Designing an antibody Fv against a Fulvivirga helix-turn-helix protein

A loop glutamate stands out among the many arginines at this site on the target, a helix-turn-helix type 11 domain-containing protein from Fulvivirga. All structures and binding changes here are computed, and none is confirmed by measurement.

Target: MKGSKYLERIERTDRLIRKRRAGKAEDIAKRLGISKRSVFNMLRAMKEDFNAPIVFDRRLNTYRYTTEGSVVMTFVKDQDIKTLMSPCV

Starting Fv: VH: QVQLQQPGTDLVKPGASVKLSCKASGYLIIVHGMHWVKQRPGQGLEWIGNIFARDDDINQNEKFKNKATLTVDKSSSTAYMHLSSLTSEDSAVYYCAILAEGFRYWGQGTTLTVSS VL: DIVMTQSQKFMSTSVGDRVSVTCKASQNIDNQVAWYQQKPGQSPKALIYSASNRASGVPDRFTGSGSGTDFTLTISDVQSEDLTEYFCEQLYNYPYTFGGGTKLEIK

The two are predicted to dock like this:
Amino acid sequence: MKGSKYLERIERTDRLIRKRRAGKAEDIAKRLGISKRSVFNMLRAMKEDFNAPIVFDRRLNTYRYTTEGSVVMTFVKDQDIKTLMSPCV
Amino acid sequence: QVQLQQPGTDLVKPGASVKLSCKASGYLIIVHGMHWVKQRPGQGLEWIGNIFARDDDINQNEKFKNKATLTVDKSSSTAYMHLSSLTSEDSAVYYCAILAEGFRYWGQGTTLTVSS
Amino acid sequence: DIVMTQSQKFMSTSVGDRVSVTCKASQNIDNQVAWYQQKPGQSPKALIYSASNRASGVPDRFTGSGSGTDFTLTISDVQSEDLTEYFCEQLYNYPYTFGGGTKLEIK
Repeated sequence: MKGSKYLERIERTDRLIRKRRAGKAEDIAKRLGISKRSVFNMLRAMKEDFNAPIVFDRRLNTYRYTTEGSVVMTFVKDQDIKTLMSPCV
Repeated sequence: QVQLQQPGTDLVKPGASVKLSCKASGYLIIVHGMHWVKQRPGQGLEWIGNIFARDDDINQNEKFKNKATLTVDKSSSTAYMHLSSLTSEDSAVYYCAILAEGFRYWGQGTTLTVSS
Repeated sequence: DIVMTQSQKFMSTSVGDRVSVTCKASQNIDNQVAWYQQKPGQSPKALIYSASNRASGVPDRFTGSGSGTDFTLTISDVQSEDLTEYFCEQLYNYPYTFGGGTKLEIK
């Protein structure tokens, strides 16, 4: 997987999960044009590396977050680090 | 410390438009969504929608689809809600809020009065 | 839309009592309920999230319980400042929706 494409896929998946529109792993695979294995690896990385609270909801038949949030990939200035940690910790 | 600053009141005429502001401090606006909630006197609370500044993702209550437009200015950490074609039904207190352990952070609310 | 019903608009209680405010969801929402307190002229204040977790800074006398469709906010040892209005809210799916509110009054 190419580096910039992988980050783009995480961002797209984050939005879909937030909207409760991601569907099942095979649905995500179709939307992103990647294998189902790659989807599972990406979801695991989102859980483990970004602490994203992803669950599969059988009633909605989709992945969703158990609490609201975003996967954020951005440069943070030192003056902003204190404010970034306040509401999340 | 997280703070959400809203203007206290706004008085407008029917048919006009208004742009309500919510300035966030002590919080990076890209971390969580900014939510808007309406409360009419003696009535319950209505969720209008949210906007995520990171990707301009908007999730909006269909009831407000043609009434409210949500935007955010990252550089000033300010969220905006534009209300159009105002009627007396739009007279309410409008809150901005951040969802973290429920809606934990609320603005003081802007009281909008639409009078003929 | 998921409807959140608080069947009692008013409840009478006394300082020192134990009171329970109930909320019913129109469908199963797991534990995705929050409870708020609102005093006149003030913004809502979060009390409970995820049905049973107390928000930071909220006194121990506030407890939440329930899952699925039936949820309860219990206030033990009611204080005079608790005689105000309480709302439940579902955070399971868009649009988020609030209950109609329950106002606690002095008996």

Numbering runs sequentially along each chain. Antibody residues carry VH or VL, and unlabeled residues are the target's. Each mutant is compared with the parent sequence, meaning the best design so far.

The first mutant combines VH V31R, where the CDR-H1 valine rests on Leu84, with VL D30L, where the CDR-L1 aspartate forms salt bridges with Arg59 and Arg64. If these substitutions go ahead, the parent sequence is predicted to remain the better binder. The mutant has no reliable placement, possibly because leucine cannot pair with those arginines.

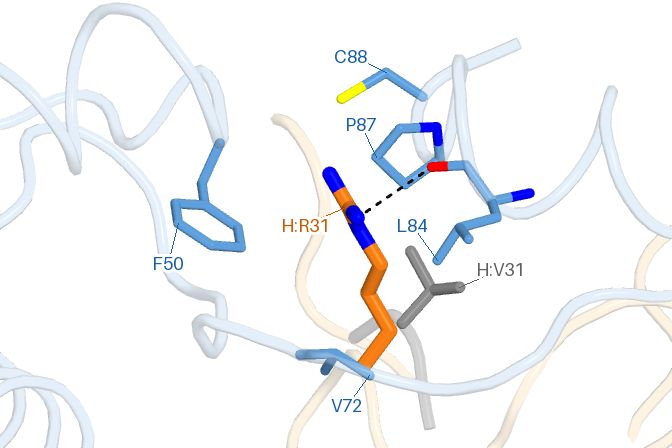
VH V31R near Leu84 and Pro87, with the old side chain gray, the new one orange and target residues blue. Dashes in these pictures mark polar contacts in a single prediction; only those that persist from model to model count as bonds in the text.

Next come VH G33A, at a glycine grazing Glu68, and VH F52Y, at a CDR-H2 ring lying against Arg18 and Glu68. Predicted binding versus the parent sequence: stronger, so both carry forward. VH Ala33 still only grazes Glu68, while VH Tyr52 hydrogen-bonds to it and contacts Arg18 and Ser70. The added hydroxyl may help, though its effect is not isolated.

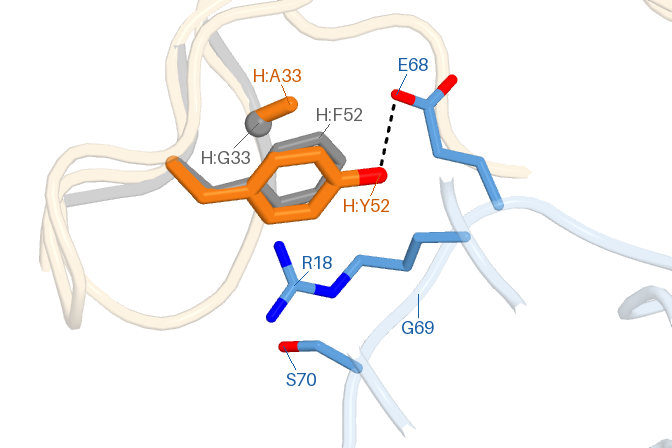
VH F52Y and G33A beside Arg18, Glu68 and Ser70.

VH N59D replaces a hydrogen-bond partner of Lys19, and VL Y94H a CDR-L3 ring brushing Arg18, Lys19 and Arg20. The modeled complex suggests that the pair greatly loosens binding. No dependable pose emerges, and the old contacts do not explain why an acid near lysine fares so poorly.

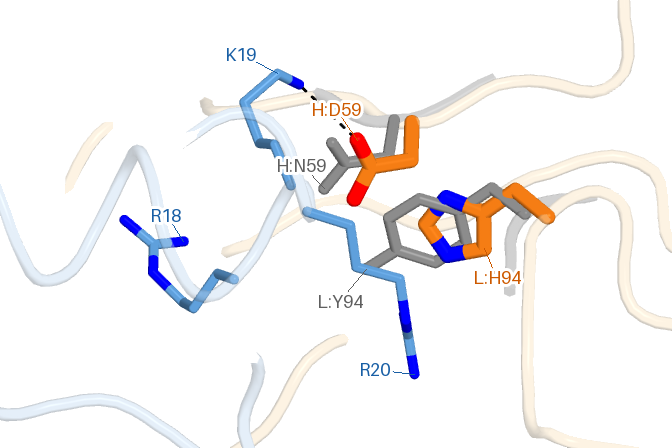
VL Y94H and VH N59D near Arg18, Lys19 and Arg20.

VH V31R, at a valine now skimming Ser70 and Leu84, is paired with VH H32Q, at a histidine with no steady contact. With these, the parent sequence is expected to be roughly matched, and it stays. VH Arg31 hydrogen-bonds to the Leu84 backbone and VH Gln32 grazes Glu68, but VH Glu101 loses its hydrogen bond to Thr67, perhaps offsetting the gain.

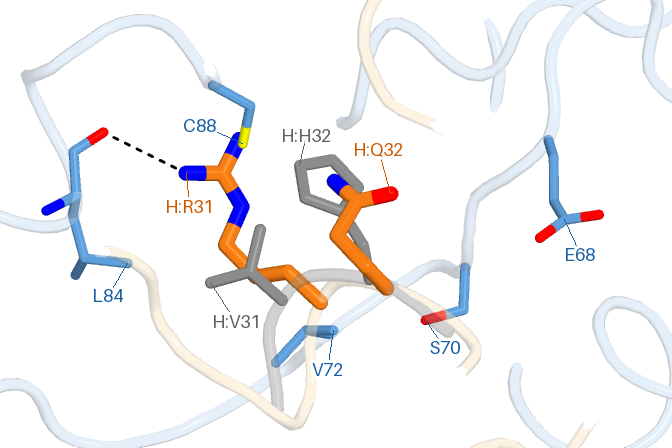
VH V31R and H32Q near Glu68, Ser70 and Leu84.

VH L99F alters a CDR-H3 leucine just reaching Glu68. Its companion, VL Y92H, alters a tyrosine that hydrogen-bonds to Asp57 and lies against Asp57, Leu60 and Arg64. Computed binding against the parent sequence: far weaker. VH Phe99 presses against Glu68, while VL His92 keeps the hydrogen bond but packs only with Leu60. The smaller ring may cover this patch too poorly.

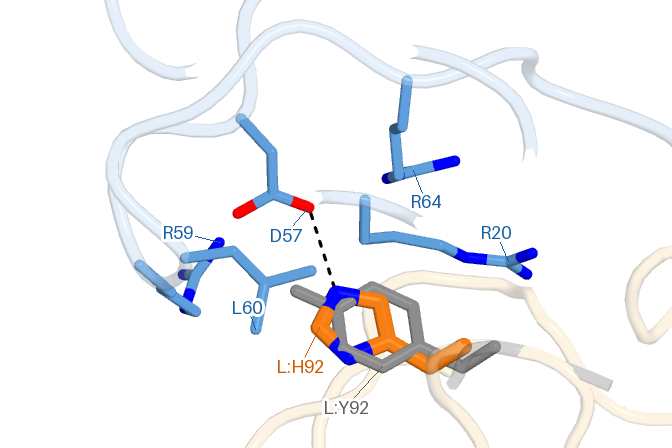
VL Y92H among Asp57, Leu60 and Arg64.

VH L28I changes a leucine nestled against Asp80, Thr83 and Leu84, and VL Y96Q a tyrosine hydrogen-bonded to Arg20. The model suggests that they loosen binding. VH Ile28 shifts to Thr83 and Pro87, and VL Gln96 has no steady partner, plausibly because it cannot reach Arg20.

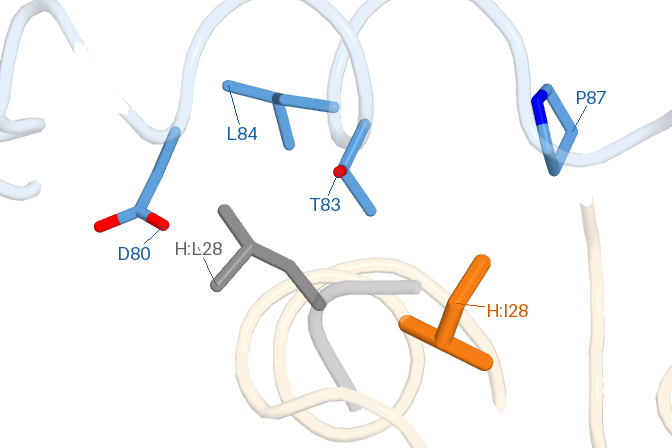
VH L28I beside Asp80, Thr83, Leu84 and Pro87.

VH V31R, again at the valine skimming Ser70 and Leu84, now accompanies VL Q32Y, at a glutamine hydrogen-bonded to the Thr66 backbone. With both, the parent sequence is predicted to be outperformed, so this mutant replaces it. VH Arg31 contacts Leu84 and bonds to its backbone, while VL Tyr32 lies against Arg64 and Thr66. VL Asp30 loses its Arg64 salt bridge, but aromatic packing against that arginine may more than compensate.

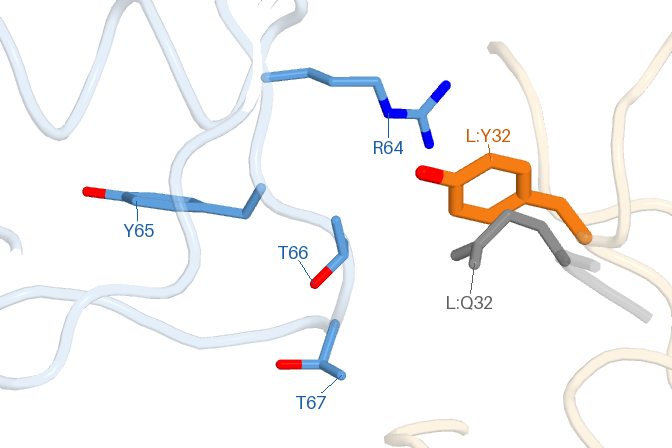
VL Q32Y against Arg64 and Thr66.

VH D57N neutralizes an aspartate that touches Arg15 and forms salt bridges with Arg18 and Lys19, while VH L99D charges the leucine near Glu68. Predicted binding versus the parent sequence: far weaker. VH Asn57 holds only Lys19, and VH Asp99 puts a negative charge beside Glu68. Lost attraction and new repulsion probably both contribute.

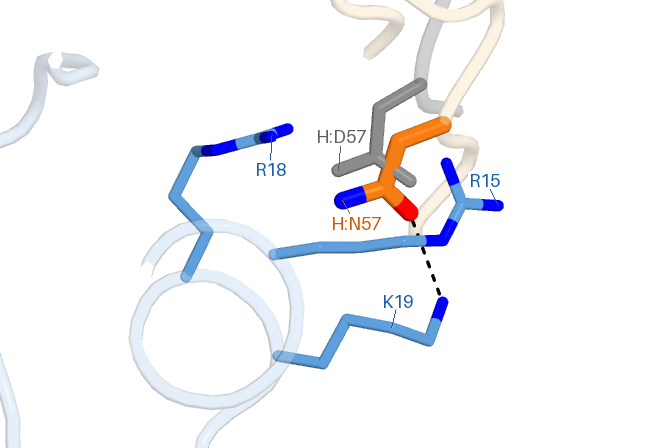
VH D57N facing Arg15, Arg18 and Lys19.

VH Y27N replaces a ring glancing off Thr83, and VL Y92D the tyrosine engaging Asp57 and Leu60. The modeled complex points to much looser binding. VH Asn27 touches Leu84, and VL Asp92 gains salt bridges with Arg59 and Arg64 but sits close to Asp57. Those bridges apparently cannot make up for repulsion and lost packing.

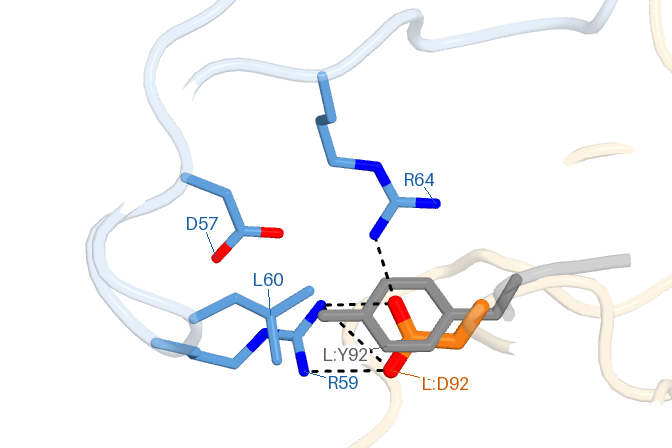
VL Y92D among Asp57, Arg59, Leu60 and Arg64.

VL Y32D removes the ring against Arg64 and Thr66, and VL L91E changes a residue whose backbone hydrogen-bonds to Arg20. If these go in, the parent sequence is expected to be by far the better binder. The mutant cannot be placed with confidence, which hints that nearby arginines are not enough to make acids welcome.

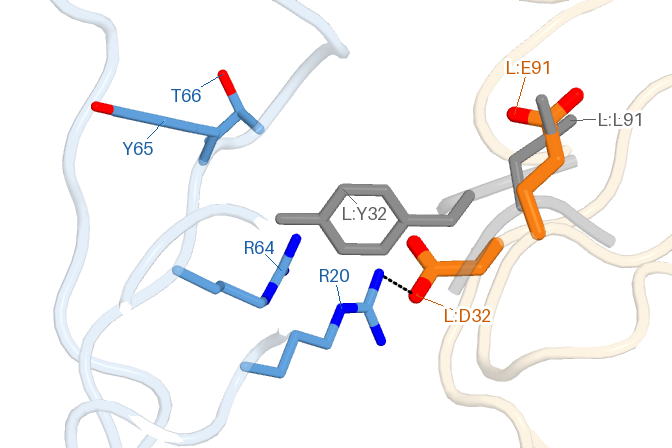
VL Y32D and L91E near Arg20, Arg64 and Thr66.

VH N59E, at the asparagine bonded to Lys19, is then combined with VL Y32D, at that same ring. Computed binding against the parent sequence: far weaker. Again the pose is uncertain. Both positions have now fared badly with acids in different pairings, suggesting a preference for the neutral residues.

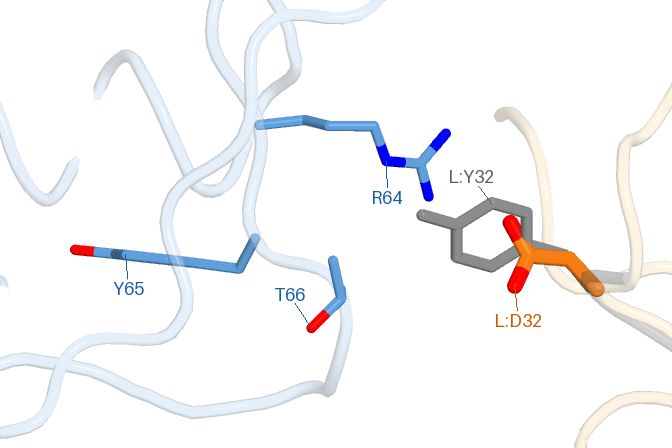
VL Y32D, laid onto the parent's pose, near Arg64 and Thr66.

VH L28N swaps out the leucine against Asp80 and Leu84, and VH Y52E the ring against Arg18. The prediction is that binding loosens greatly. There is no trustworthy pose to inspect, but both substitutions give up nonpolar surface that probably helps seat VH.

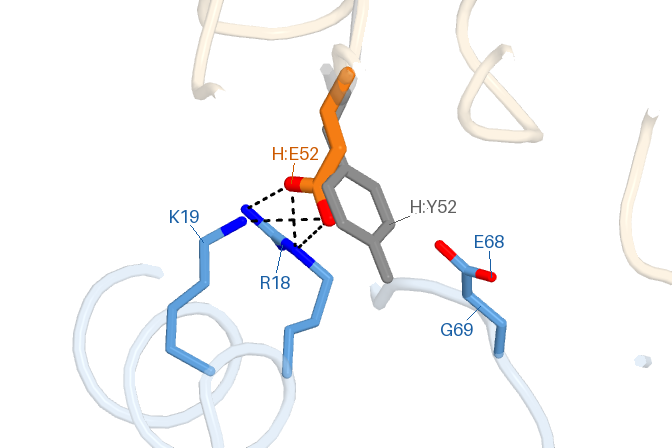
VH Y52E near Arg18, Lys19 and Glu68.

VH Y52N also replaces the ring against Arg18, while VL Y94F trims a tyrosine now hydrogen-bonded to Arg20. With them, the parent sequence is predicted to stay ahead. VH Asn52 still touches Arg18 and bonds to Ser70, and VL Phe94 lies against Lys19 and Arg20. The missing VH ring or VL hydroxyl could be responsible.

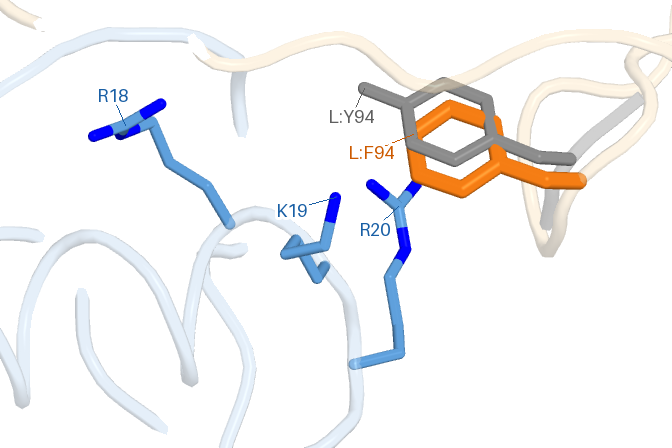
VL Y94F beside Arg18, Lys19 and Arg20.

VH L28I revisits the leucine against Asp80 and Leu84, and VL Y92G strips the side chain engaging Asp57 and Leu60. Expected binding versus the parent sequence: weaker. VH Ile28 has no steady contact, and VL Gly92 makes only backbone hydrogen bonds, to Arg59 and Arg64. Lost packing in both chains is the likely cost.

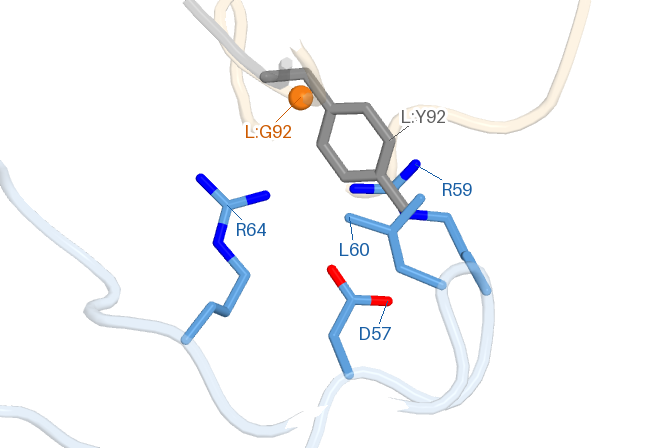
VL Y92G near Asp57, Arg59, Leu60 and Arg64.

VH N50L and VH L99Y both change residues at the fringe of Glu68. The modeled complex suggests that they loosen binding. VH Leu50 stays marginal and VH Tyr99 presses against Glu68, while VH His35 loses its hydrogen bond to that glutamate. Added bulk may disturb its polar surroundings.

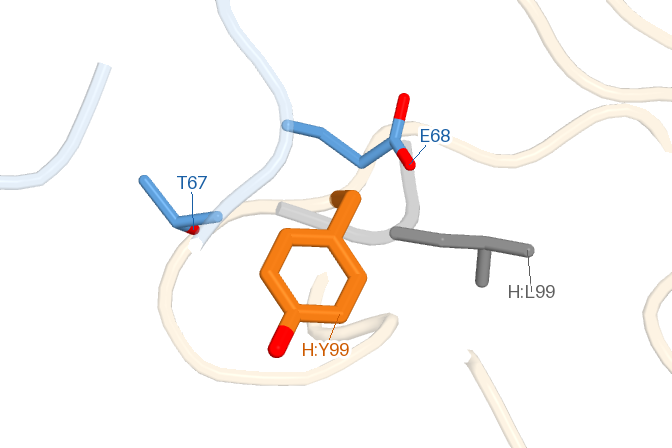
VH L99Y beside Thr67 and Glu68.

VH L99N changes the same leucine near Glu68, and VL D30Y the aspartate that sits near Asp57 and forms a salt bridge with Arg59. If both go ahead, the parent sequence is predicted to bind far better. No convincing pose results. As with VL D30L, losing the acid next to Arg59 is one plausible cause.

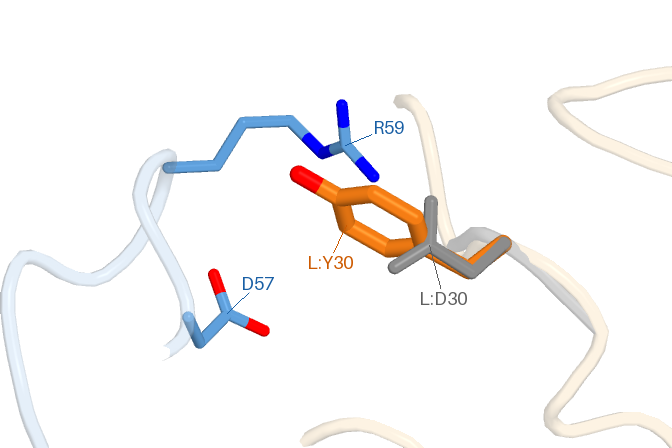
VL D30Y, laid onto the parent's pose, near Asp57 and Arg59.

VH H32Q, at a histidine now grazing Glu68, joins VH R54H, at an arginine in a salt bridge with Glu11. Predicted binding versus the parent sequence: stronger, and both are kept. VH Gln32 contacts Cys88, while VH His54 hydrogen-bonds to Ser70 and lies against it and Val72. A compact, largely neutral ring may suit this arginine-rich neighborhood, though the credit cannot be divided.

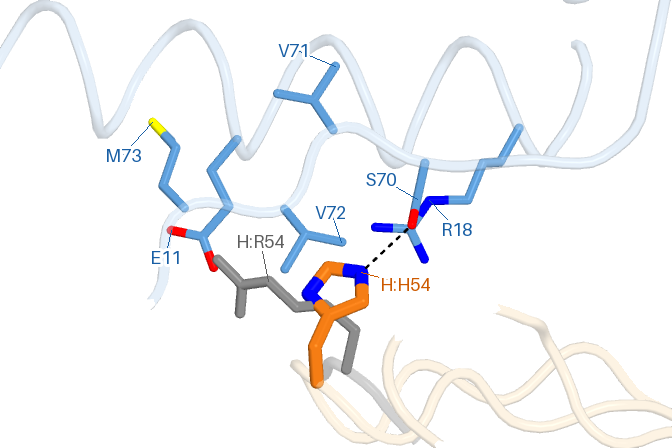
VH R54H among Glu11, Arg18, Ser70 and Val72.

This last mutant is the best overall and is predicted to bind far better than the start, with a confidently modeled interface. It carries VH V31R, H32Q, G33A, F52Y and R54H, plus VL Q32Y.

Final Fv: VH: QVQLQQPGTDLVKPGASVKLSCKASGYLIIRQAMHWVKQRPGQGLEWIGNIYAHDDDINQNEKFKNKATLTVDKSSSTAYMHLSSLTSEDSAVYYCAILAEGFRYWGQGTTLTVSS VL: DIVMTQSQKFMSTSVGDRVSVTCKASQNIDNYVAWYQQKPGQSPKALIYSASNRASGVPDRFTGSGSGTDFTLTISDVQSEDLTEYFCEQLYNYPYTFGGGTKLEIK

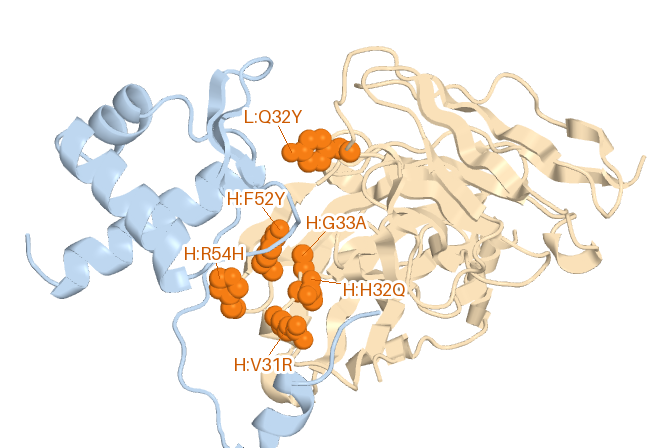
The final complex, with the target pale blue, the Fv pale orange and the changed side chains as orange spheres.

Substitutions always come in pairs here, so preferences at single positions are inferences. The predictions favor acids at VH Asp55 and VH Asp57 for the basic helix bearing Arg15, Arg18 and Lys19, and at VL Asp30 for Arg59. They favor tyrosines along the arginines: VH Tyr52 at Arg18, VL Tyr32 at Arg64, VL Tyr96 at Arg20, and VL Tyr92 across Asp57, Leu60 and Arg64. Neutral hydrogen bonders suit Lys19 (VH Asn59), Glu68 (VH His35) and Ser70 (VH His54). Toward the target's C-terminus, the favored design uses VH Leu28 and VH Arg31 at Leu84, and VH Gln32 at Cys88.

The predictions disfavor shrinking those tyrosines, replacing VH Leu28, and putting aromatic or polar residues in place of VH Leu99 beside Glu68. They also disfavor adding acids merely because the site is basic, especially near Glu68 or the target's Asp57, or at the expense of a well-packed ring.